# Tuning an antibody Fv against acyl carrier protein

The target is acyl carrier protein: MTKEEVFNKIADMVADQFSIDRDTIKGDLNFQNDLDADSIDFVEFVLSLESTFGTDISDEDAENIKTIDEAVDYVMSNADNK

The starting Fv, numbered sequentially along each chain: VH: DVQLQESGPGLVKPSQSLSLTCSVTGYSISSGHGWNWIRQFPGNKLEWMGYIASSGSTSYNPSLKNRVSITRDTSKNQFFLKLNSVTAEDTARYYCTRGPNRFDYWGQGTLVTVSA VL: DIVMTQSQKFMSTSVGDRVSITCKASQNIKILFAWYQQKPGQSPKLLIYSLSRRATGVPDRFTGSGSGTDFTLTINNMKSEDLADYFCQQYLGLLRTFGAGTKLELK

Structure prediction before any mutation:
Amino acid sequence: MTKEEVFNKIADMVADQFSIDRDTIKGDLNFQNDLDADSIDFVEFVLSLESTFGTDISDEDAENIKTIDEAVDYVMSNADNK
Amino acid sequence: DVQLQESGPGLVKPSQSLSLTCSVTGYSISSGHGWNWIRQFPGNKLEWMGYIASSGSTSYNPSLKNRVSITRDTSKNQFFLKLNSVTAEDTARYYCTRGPNRFDYWGQGTLVTVSA
Amino acid sequence: DIVMTQSQKFMSTSVGDRVSITCKASQNIKILFAWYQQKPGQSPKLLIYSLSRRATGVPDRFTGSGSGTDFTLTINNMKSEDLADYFCQQYLGLLRTFGAGTKLELK
């Protein structure tokens, strides 16, 4: 998958889970600061990323993923068979 | 208030294509979420058929390979199901839903019978 | 494919009872699990998601619980409007799959 395709897929996931308009989503969106979400919501999102892109995300790596761009970069670097 | 409504022919002949429309009000299908087709067979079994994301990307149930396509017209706020080469086993009530993971809004469903 | 099994096709119950409906996943699906209610002649309605969270408007007599592969929907103080089919669903996999359903009936 291209970086643009990965971004679009992650942005779609964010729009669905956090009930925000897809058109307002930019790469600098911060999961903690820009969303009305609790820790369970974020755990569900991380699990959805793992399943969608076929990767495992350690708790340490998940804490370092703060924006959509960082999630995209993680997927581009860590997912097999892109 | 988000509402989904299915429409299309209720009777389809074997080997032909089933075509359905979902009309969405209260939310733009290009603004977020995934937009799904789910069918319910006689005997109540539910089967997810696929979805189209707000970006236009699609994902399909592998068991329906090559037979299913989902498209949209964002200017009409509609998305569509096409299922090719139908048999009597495709007789079901067809729902459109908002998802893509868990389905918080459902249409009323439309019964499609596949019969000669 | 992740197979969702509801071994109880029918359950007989009475108004006021505590009812437990079970669902088993063929692999660990963590918290990516939902329950749906379908009343006669209606579309399914989302009841529970993320294992145990109630959807908007769902009464607190409905609770979800479980651990990775074994899931329970509990209805405390069952009411006549709770007579319905109940379906479990997993959304860990890219292929969303449902259980076959459990029908609650009056004794």
């Amino acid at each position: 998958m291209t970086k643009e395709e990965v971004f679009n897929k992650i942005a779609d996931m964010v729009a669905d889970q956090f009930s925000i308009d897809r058109d307002t989503i930019k790469g600098d969106l911060n999961f903690q600061n820009d969303l009305d979400a609790d820790s369970i919501d974020f755990v569900e999102f991380v699990l959805s990323l793992e399943s969608t892109f076929g990767t495992d995300i350690s708790d340490e790596d998940a804490e370092n993923i703060k924006t959509i761009d960082e999630a995209v970069d993680y997927v581009m670097s860590n997912a097999d068979n892109k | 208030d988000v509402q989904l409504q299915e429409s299309g022919p209720g009777l389809v002949k074997p080997s032909q294509s089933l075509s359905l429309t979902c009309s969405v009000t209260g939310y733009s299908i290009s603004s977020g979420h995934g937009w799904n087709w789910i069918r319910q067979f006689p005997g109540n079994k539910l089967e997810w058929m696929g979805y189209i994301a707000s970006s236009g990307s699609t994902s399909y149930n592998p068991s329906l390979k090559n037979r299913v396509s989902i498209t949209r017209d964002t200017s009409k706020n509609q998305f569509f199901l096409k299922l090719n080469s139908v048999t009597a086993e495709d007789t079901a009530r067809y729902y459109c839903t908002r998802g893509p993971n868990r389905f918080d809004y459902w249409g009323q469903g439309t019964l499609v019978t596949v019969s000669a | 494919d992740i197979v969702m099994t509801q071994s109880q096709k029918f359950m007989s119950t009475s108004v006021g009872d505590r009812v437990s409906i079970t669902c088993k996943a063929s692999q660990n699906i963590k918290i990516l699990f939902a329950w749906y209610q379908q009343k006669p002649g209606q579309s399914p309605k989302l009841l529970i998601y993320s294992l145990s969270r109630r959807a908007t408007g769902v009464p607190d007599r409905f609770t979800g619980s479980g651990s990775g592969t074994d899931f329970t929907l509990t209805i405390n103080n069952m009411k006549s409007e709770d007579l319905a089919d109940y379906f479990c669903q997993q959304y860990l996999g890219l292929l969303r799959t449902f259980g076959a359903g459990t029908k609650l009936e009056l004794k």

Every structure and outcome here reflects how a computational model sees the interface, and none comes from a lab measurement.

## CDR-L2 and CDR-L1

What does serine in place of L:Arg53, in the binder's CDR-L2, do?

Prediction: Affinity is expected to decrease. The arginine forms salt bridges with the target's Asp38 and Asp41 and rests against its Ile40. With serine, the model cannot place the binder reliably. A short, neutral side chain probably offers too little reach and no charge to match this acidic patch, so the starting design remains the current lead.

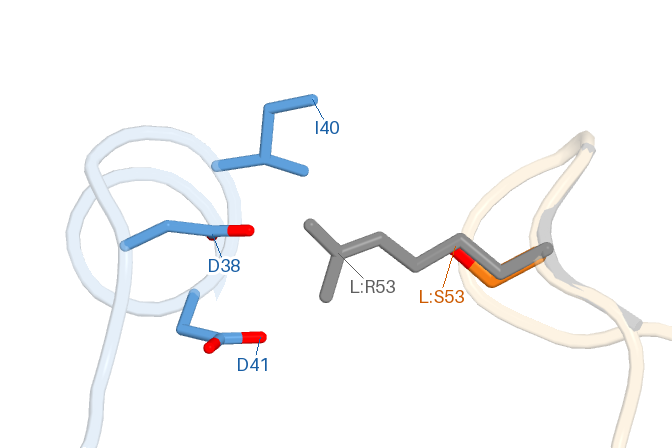
Serine in place of L:Arg53, laid onto the earlier design's pose near target Asp38, Ile40 and Asp41, with the old side chain gray, the new one orange and target residues blue. Dashes in these pictures mark polar contacts in a single prediction; the text goes by what most predictions agree on, which may be fewer bonds.

How does tyrosine in place of L:Ile31, in CDR-L1, fare?

Prediction: The predicted effect is strongly negative. Isoleucine lies against the target's Glu44, whereas the tyrosine design has no dependable bound arrangement. That leaves no new contacts to interpret, though one possibility is that the hydroxyl at the ring's tip is hard to accommodate. Isoleucine stays.

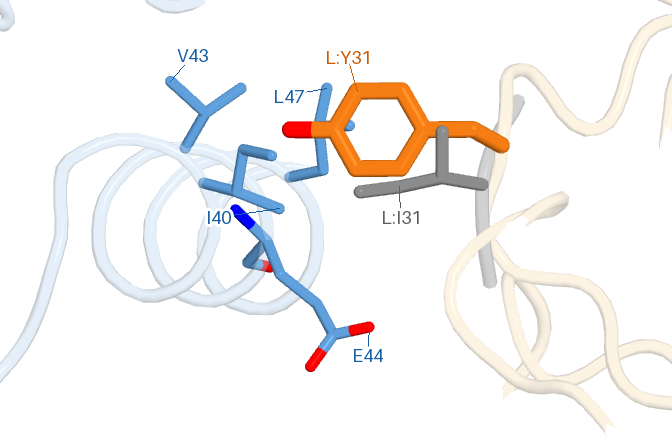
Tyrosine in place of L:Ile31, with target Ile40, Val43, Glu44 and Leu47.

## CDR-H1, CDR-H2 and the light-chain loops

What happens with alanine in place of H:Gly32, in CDR-H1?

Prediction: Predicted affinity increases. Glycine only grazes the target's Ala15, while alanine settles against Ser19 in a target loop. The added methyl group plausibly fills a small gap, and it may also make the binder's loop less flexible. This design becomes the current lead, and H:Ala32 is carried forward.

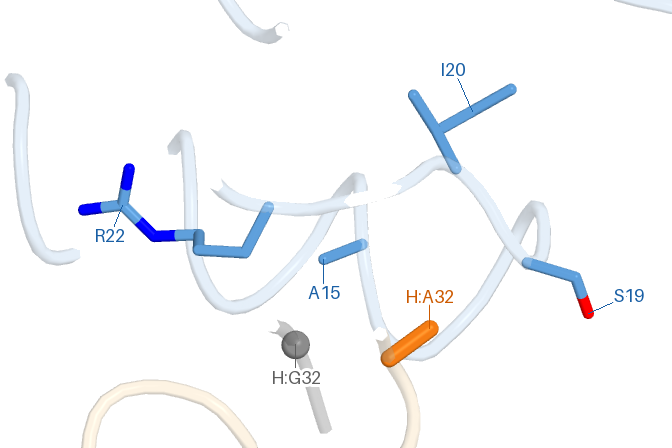
Alanine in place of H:Gly32, with target Ala15, Ser19, Ile20 and Arg22.

What about phenylalanine in place of L:Ile31, in CDR-L1?

Prediction: Predicted affinity is essentially unchanged. In the current lead, isoleucine just brushes the target's Val43, Glu44 and Leu47. Phenylalanine presses against all of them and Ile40 too. Elsewhere, H:Ser54 gains a hydrogen bond to target Asp16, and L:Leu94 meets target Ser51.

The contacts do not explain why this brings no benefit, and the replacement is not kept. Still, a ring evidently fits, which points to the hydroxyl as tyrosine's likely problem, although that design also lacks H:Ala32.

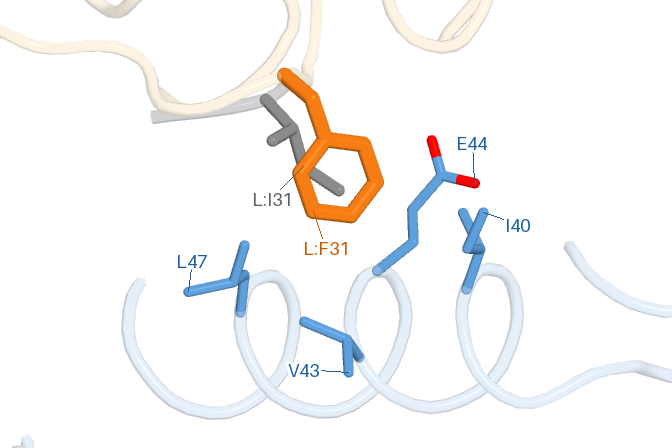
Phenylalanine in place of L:Ile31, with target Ile40, Val43, Glu44 and Leu47.

How does the interface respond to asparagine in place of H:Ser54, in CDR-H2?

Prediction: This replacement is expected to reduce affinity sharply. Serine makes only glancing contact with the target's Ala15 and Arg22, yet with asparagine the model finds no convincing way to dock the binder. The larger polar amide may crowd the site or disturb the loop. The current lead stands.

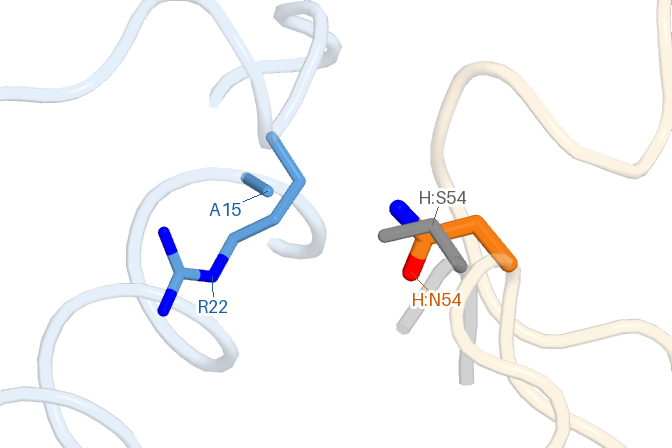
Asparagine in place of H:Ser54, with target Ala15 and Arg22.

What comes of arginine in place of H:His33, in CDR-H1?

Prediction: The predicted effect is negative. Histidine hydrogen-bonds to the target's Ser19. Arginine touches Ser19 without that bond, instead bonding to the backbone of target Asp16 and Gln17 and using its own backbone to bond with Asp16. H:Ser54 also picks up a hydrogen bond to Asp16.

The new bonds apparently do not make up for a compact ring positioned to bond with Ser19, perhaps because a long, flexible side chain is costly to hold still. Histidine is retained.

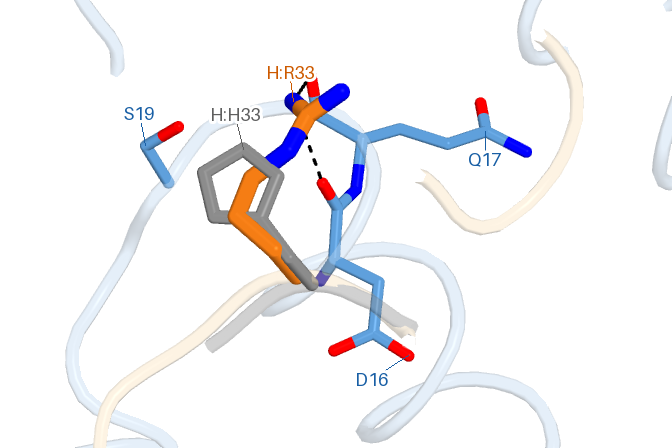
Arginine in place of H:His33, with target Asp16, Gln17 and Ser19.

What is the effect of histidine in place of L:Leu92, in CDR-L3?

Prediction: Modelled affinity decreases. Both residues hydrogen-bond to the target's Ser51 through their own backbone, so the contacts leave the drop unexplained. Leucine may simply suit the loop's surroundings better than a polar ring does, and it stays.

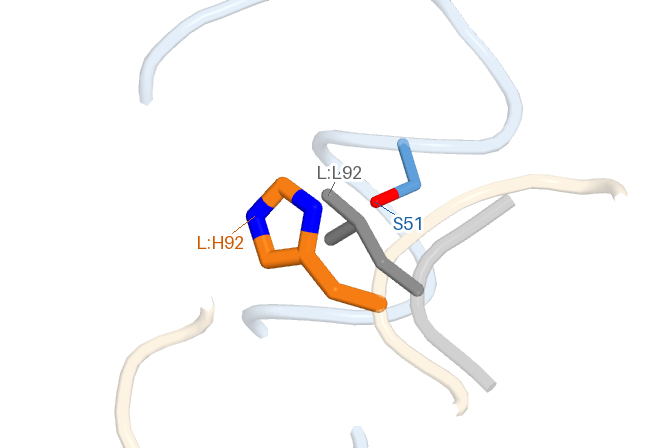
Histidine in place of L:Leu92, with target Ser51.

How does tryptophan in place of H:Ser31, in CDR-H1, play out?

Prediction: The replacement is expected to reduce affinity. With serine here, the binder's backbone hydrogen-bonds to the backbone of target Arg22. Tryptophan leans on target Asp21, and that bond is gone. The bulky ring probably shifts the loop, showing how a side chain can cost an interaction it takes no direct part in. The current lead keeps serine.

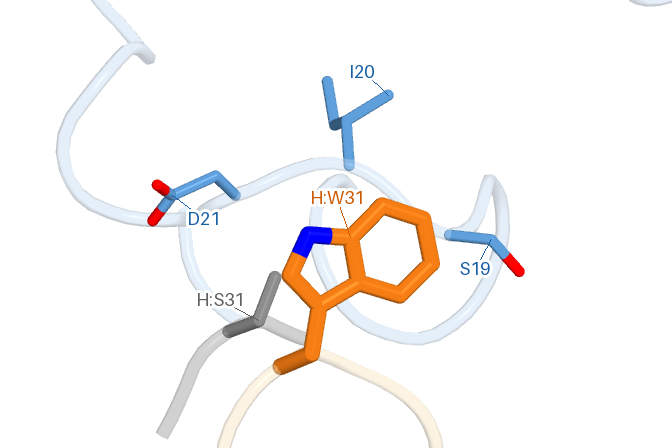
Tryptophan in place of H:Ser31, with target Ser19, Ile20 and Asp21.

What follows from alanine in place of H:Ser54, in CDR-H2?

Prediction: The predicted effect is positive. Serine skims the target's Ala15 and Arg22, and alanine skims only Arg22, so added contact is not the explanation. Serine's hydroxyl has no hydrogen bond to the target in the current lead, and removing it may avoid the cost of stripping water from an unpaired polar group. That reading also fits asparagine's poor showing. This design, with H:Ala32 and H:Ala54, is now the current lead.

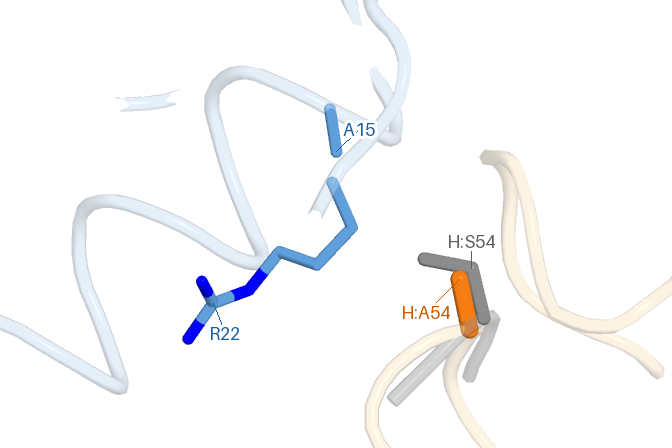
Alanine in place of H:Ser54, with target Ala15 and Arg22.

## The light chain around target Ile40

With H:Ala54 present, what does phenylalanine in place of L:Ile31 do?

Prediction: Once again, the predicted effect is neutral. Isoleucine sits against the target's Glu44, and phenylalanine extends that contact to Ile40, Val43 and Leu47. This largely hydrophobic stretch of helix accepts the ring in both backgrounds, but covering more of it yields no clear computed gain. Isoleucine remains.

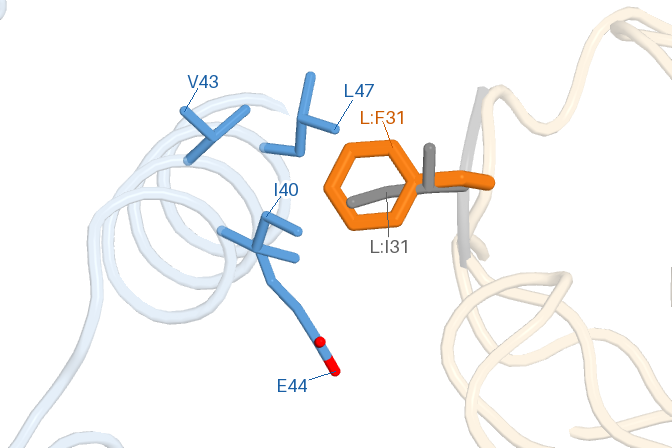
Phenylalanine in place of L:Ile31 in the H:Ala54 background, with target Ile40, Val43, Glu44 and Leu47.

How does histidine in place of L:Arg53, in CDR-L2, compare?

Prediction: Predicted affinity decreases. Arginine's salt bridges to the target's Asp38 and Asp41 disappear, and its snug contact with Ile40 dwindles to a light touch. L:Lys30 gains a salt bridge to target Glu50, apparently without compensating. Histidine is shorter and mostly uncharged at neutral pH, so this result and the serine design both suggest a need for length and positive charge. Arginine stays.

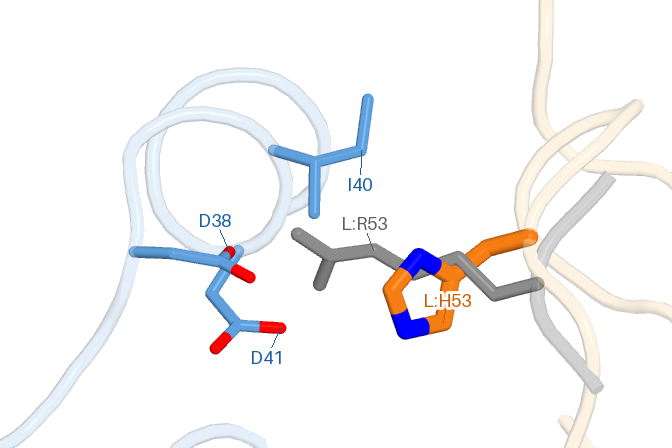
Histidine in place of L:Arg53, with target Asp38, Ile40 and Asp41.

## The heavy chain from target Asp12 to Arg22

What happens with proline in place of H:Ala54, in CDR-H2?

Prediction: The effect on predicted affinity is negative. Proline makes fuller contact with the target's Arg22 than alanine's faint touch, so the contacts alone do not account for the loss. Proline also restricts the backbone and removes its amide hydrogen, which may strain the loop. Of the residues tried here, small, nonpolar alanine fares best and is kept.

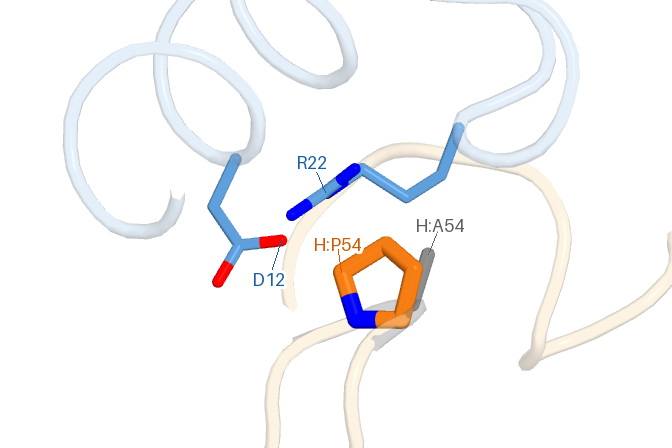
Proline in place of H:Ala54, with target Asp12 and Arg22.

What about aspartate in place of H:Ser55, next along CDR-H2?

Prediction: Predicted affinity decreases steeply. Serine hydrogen-bonds to the target's Asp12 and nestles against Arg22. With aspartate, the binder's placement becomes too uncertain to read. The likely trouble is the loss of a small hydrogen-bond donor, made worse by putting a negative charge beside Asp12. The current lead is unchanged.

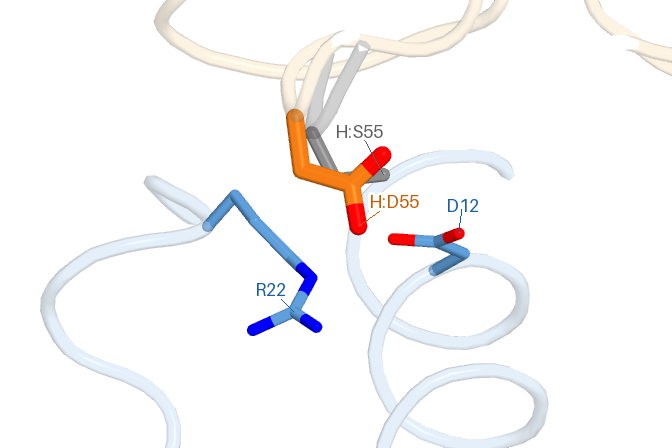
Aspartate in place of H:Ser55, laid onto the earlier design's pose, with target Asp12 and Arg22.

How does threonine in place of H:His33, in CDR-H1, fare?

Prediction: A large reduction in affinity is expected. In the current lead, histidine hydrogen-bonds to the backbone of target Asp16, and both bonds to and rests on Ser19. The threonine design gives no trustworthy model of the complex. Threonine can form hydrogen bonds but is probably too short to span these partners. Together with the arginine result, this suggests that histidine's particular shape matters, and it stays.

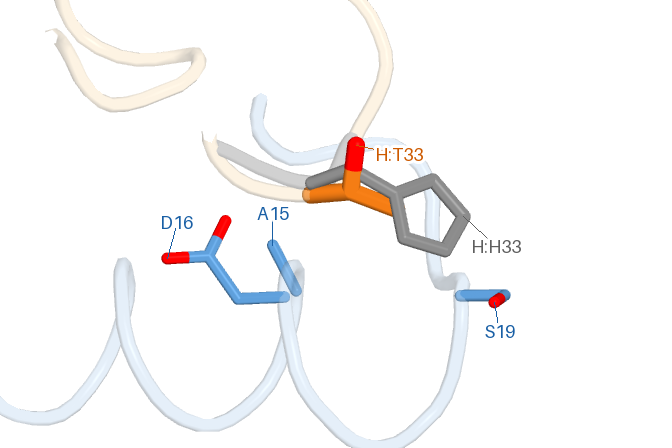
Threonine in place of H:His33, with target Ala15, Asp16 and Ser19.

What does glutamine in place of H:Ser55, in CDR-H2, bring?

Prediction: The predicted effect is markedly negative. Serine's hydrogen bond to target Asp12 and its contact with Arg22 give way to a glutamine contact with Asp21. The changes spread: H:Ala32 loses target Ser19 and L:Arg53 loses its salt bridge to target Asp41, though L:Lys30 gains one to target Glu50.

The binder seems to shift as a whole. Since neutral glutamine also does badly, charge is unlikely to be the only issue at this position, and serine's short reach to Asp12 probably matters. The replacement is dropped.

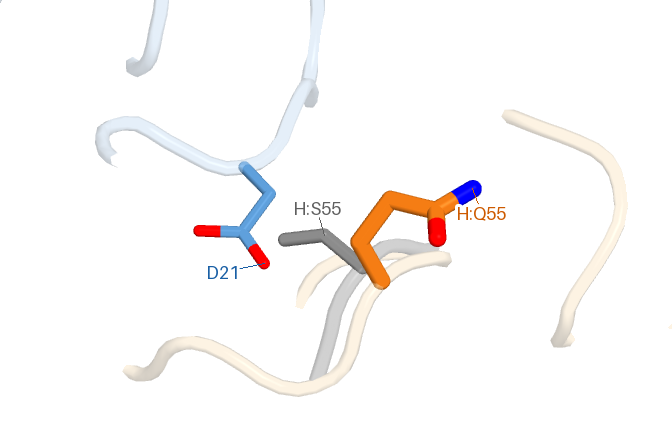
Glutamine in place of H:Ser55, with the old binder laid onto the new pose and target Asp21 drawn.

What results from phenylalanine in place of H:Ser57, also in CDR-H2?

Prediction: Computed affinity decreases substantially. Serine only just reaches the target's Asp12, and phenylalanine makes similarly slight contact with Lys9 and Asp12. So small a change in contacts does not explain so large a drop, although a hydrophobic ring may be poorly matched to these charged neighbours. Serine remains in the current lead.

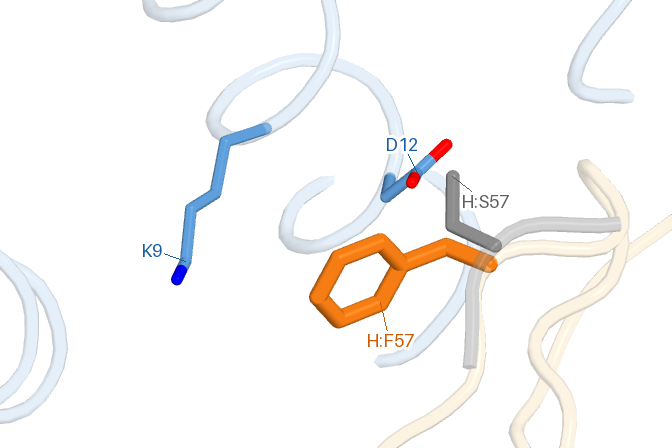
Phenylalanine in place of H:Ser57, with target Lys9 and Asp12.

## CDR-H3

What does glutamine in place of H:Pro100 do?

Prediction: This replacement is expected to enhance affinity. Proline lies against the target's Asp16, and glutamine keeps that contact while adding a hydrogen bond from its own backbone. Proline has no backbone amide hydrogen to donate, so the benefit may owe as much to removing proline as to adding glutamine.

Nearby, H:His33 gains a further hydrogen bond and closer contact with Asp16, and H:Ala53 comes to rest on target Asp12, suggesting that the heavy chain seats more closely. This design becomes the current lead.

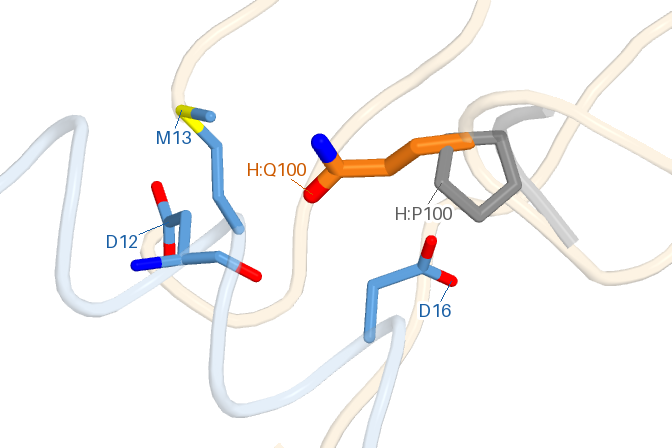
Glutamine in place of H:Pro100, with target Asp12, Met13 and Asp16.

## What the target wants from a binder

The best design overall carries alanine in place of H:Gly32, alanine in place of H:Ser54 and glutamine in place of H:Pro100. Its predicted affinity is far higher than the starting design's, and its interface is modelled with confidence.

Its sequence is: VH: DVQLQESGPGLVKPSQSLSLTCSVTGYSISSAHGWNWIRQFPGNKLEWMGYIAASGSTSYNPSLKNRVSITRDTSKNQFFLKLNSVTAEDTARYYCTRGQNRFDYWGQGTLVTVSA VL: DIVMTQSQKFMSTSVGDRVSITCKASQNIKILFAWYQQKPGQSPKLLIYSLSRRATGVPDRFTGSGSGTDFTLTINNMKSEDLADYFCQQYLGLLRTFGAGTKLELK

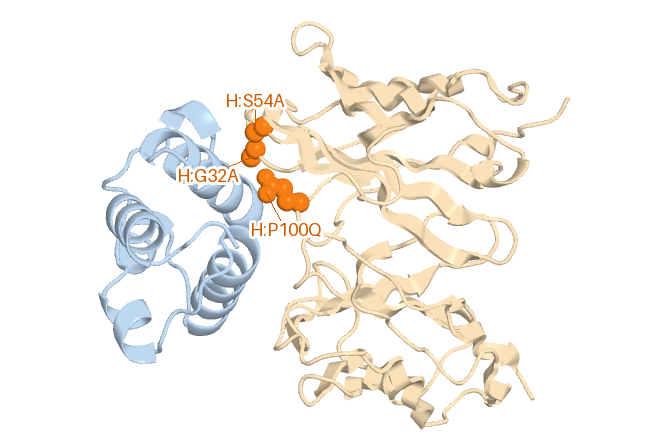
The whole final complex, with the target pale blue, the binder pale orange and side chains that differ from the start shown as orange spheres.

On the heavy-chain side, the predictions favor well-placed hydrogen-bond donors for the target's Asp12, Asp16 and Ser19. H:Ser55 serves Asp12, H:His33 spans Asp16 and Ser19, and the backbone of H:Gln100 also engages Asp16. Small side chains suit the positions around them: H:Ser31 allows the backbone bond to target Arg22, H:Ala32 fits against target Ala15 and Ser19, and H:Ala54 lies against Arg22.

On the light-chain side, they favor the long, positive L:Arg53 across the target's Asp38, Ile40 and Asp41. Target Glu44 is held by a salt bridge from H:Arg102 and hydrogen bonds from L:Ser50 and L:Tyr91, while L:Lys30 and L:Leu32 cover target Leu47, though none of these binder residues is tested by replacement. L:Ile31 appears to need a nonpolar side chain, with isoleucine and phenylalanine about equal, and leucine is preferred to histidine at L:92, beside target Ser51.

The predictions argue against large aromatic rings at H:31 and H:57, asparagine or proline at H:54, aspartate or glutamine at H:55, and tyrosine at L:31, as well as giving up H:His33 or L:Arg53. Against this acidic target, they favor keeping the polar anchors and making modest adjustments around them over simply adding contact area.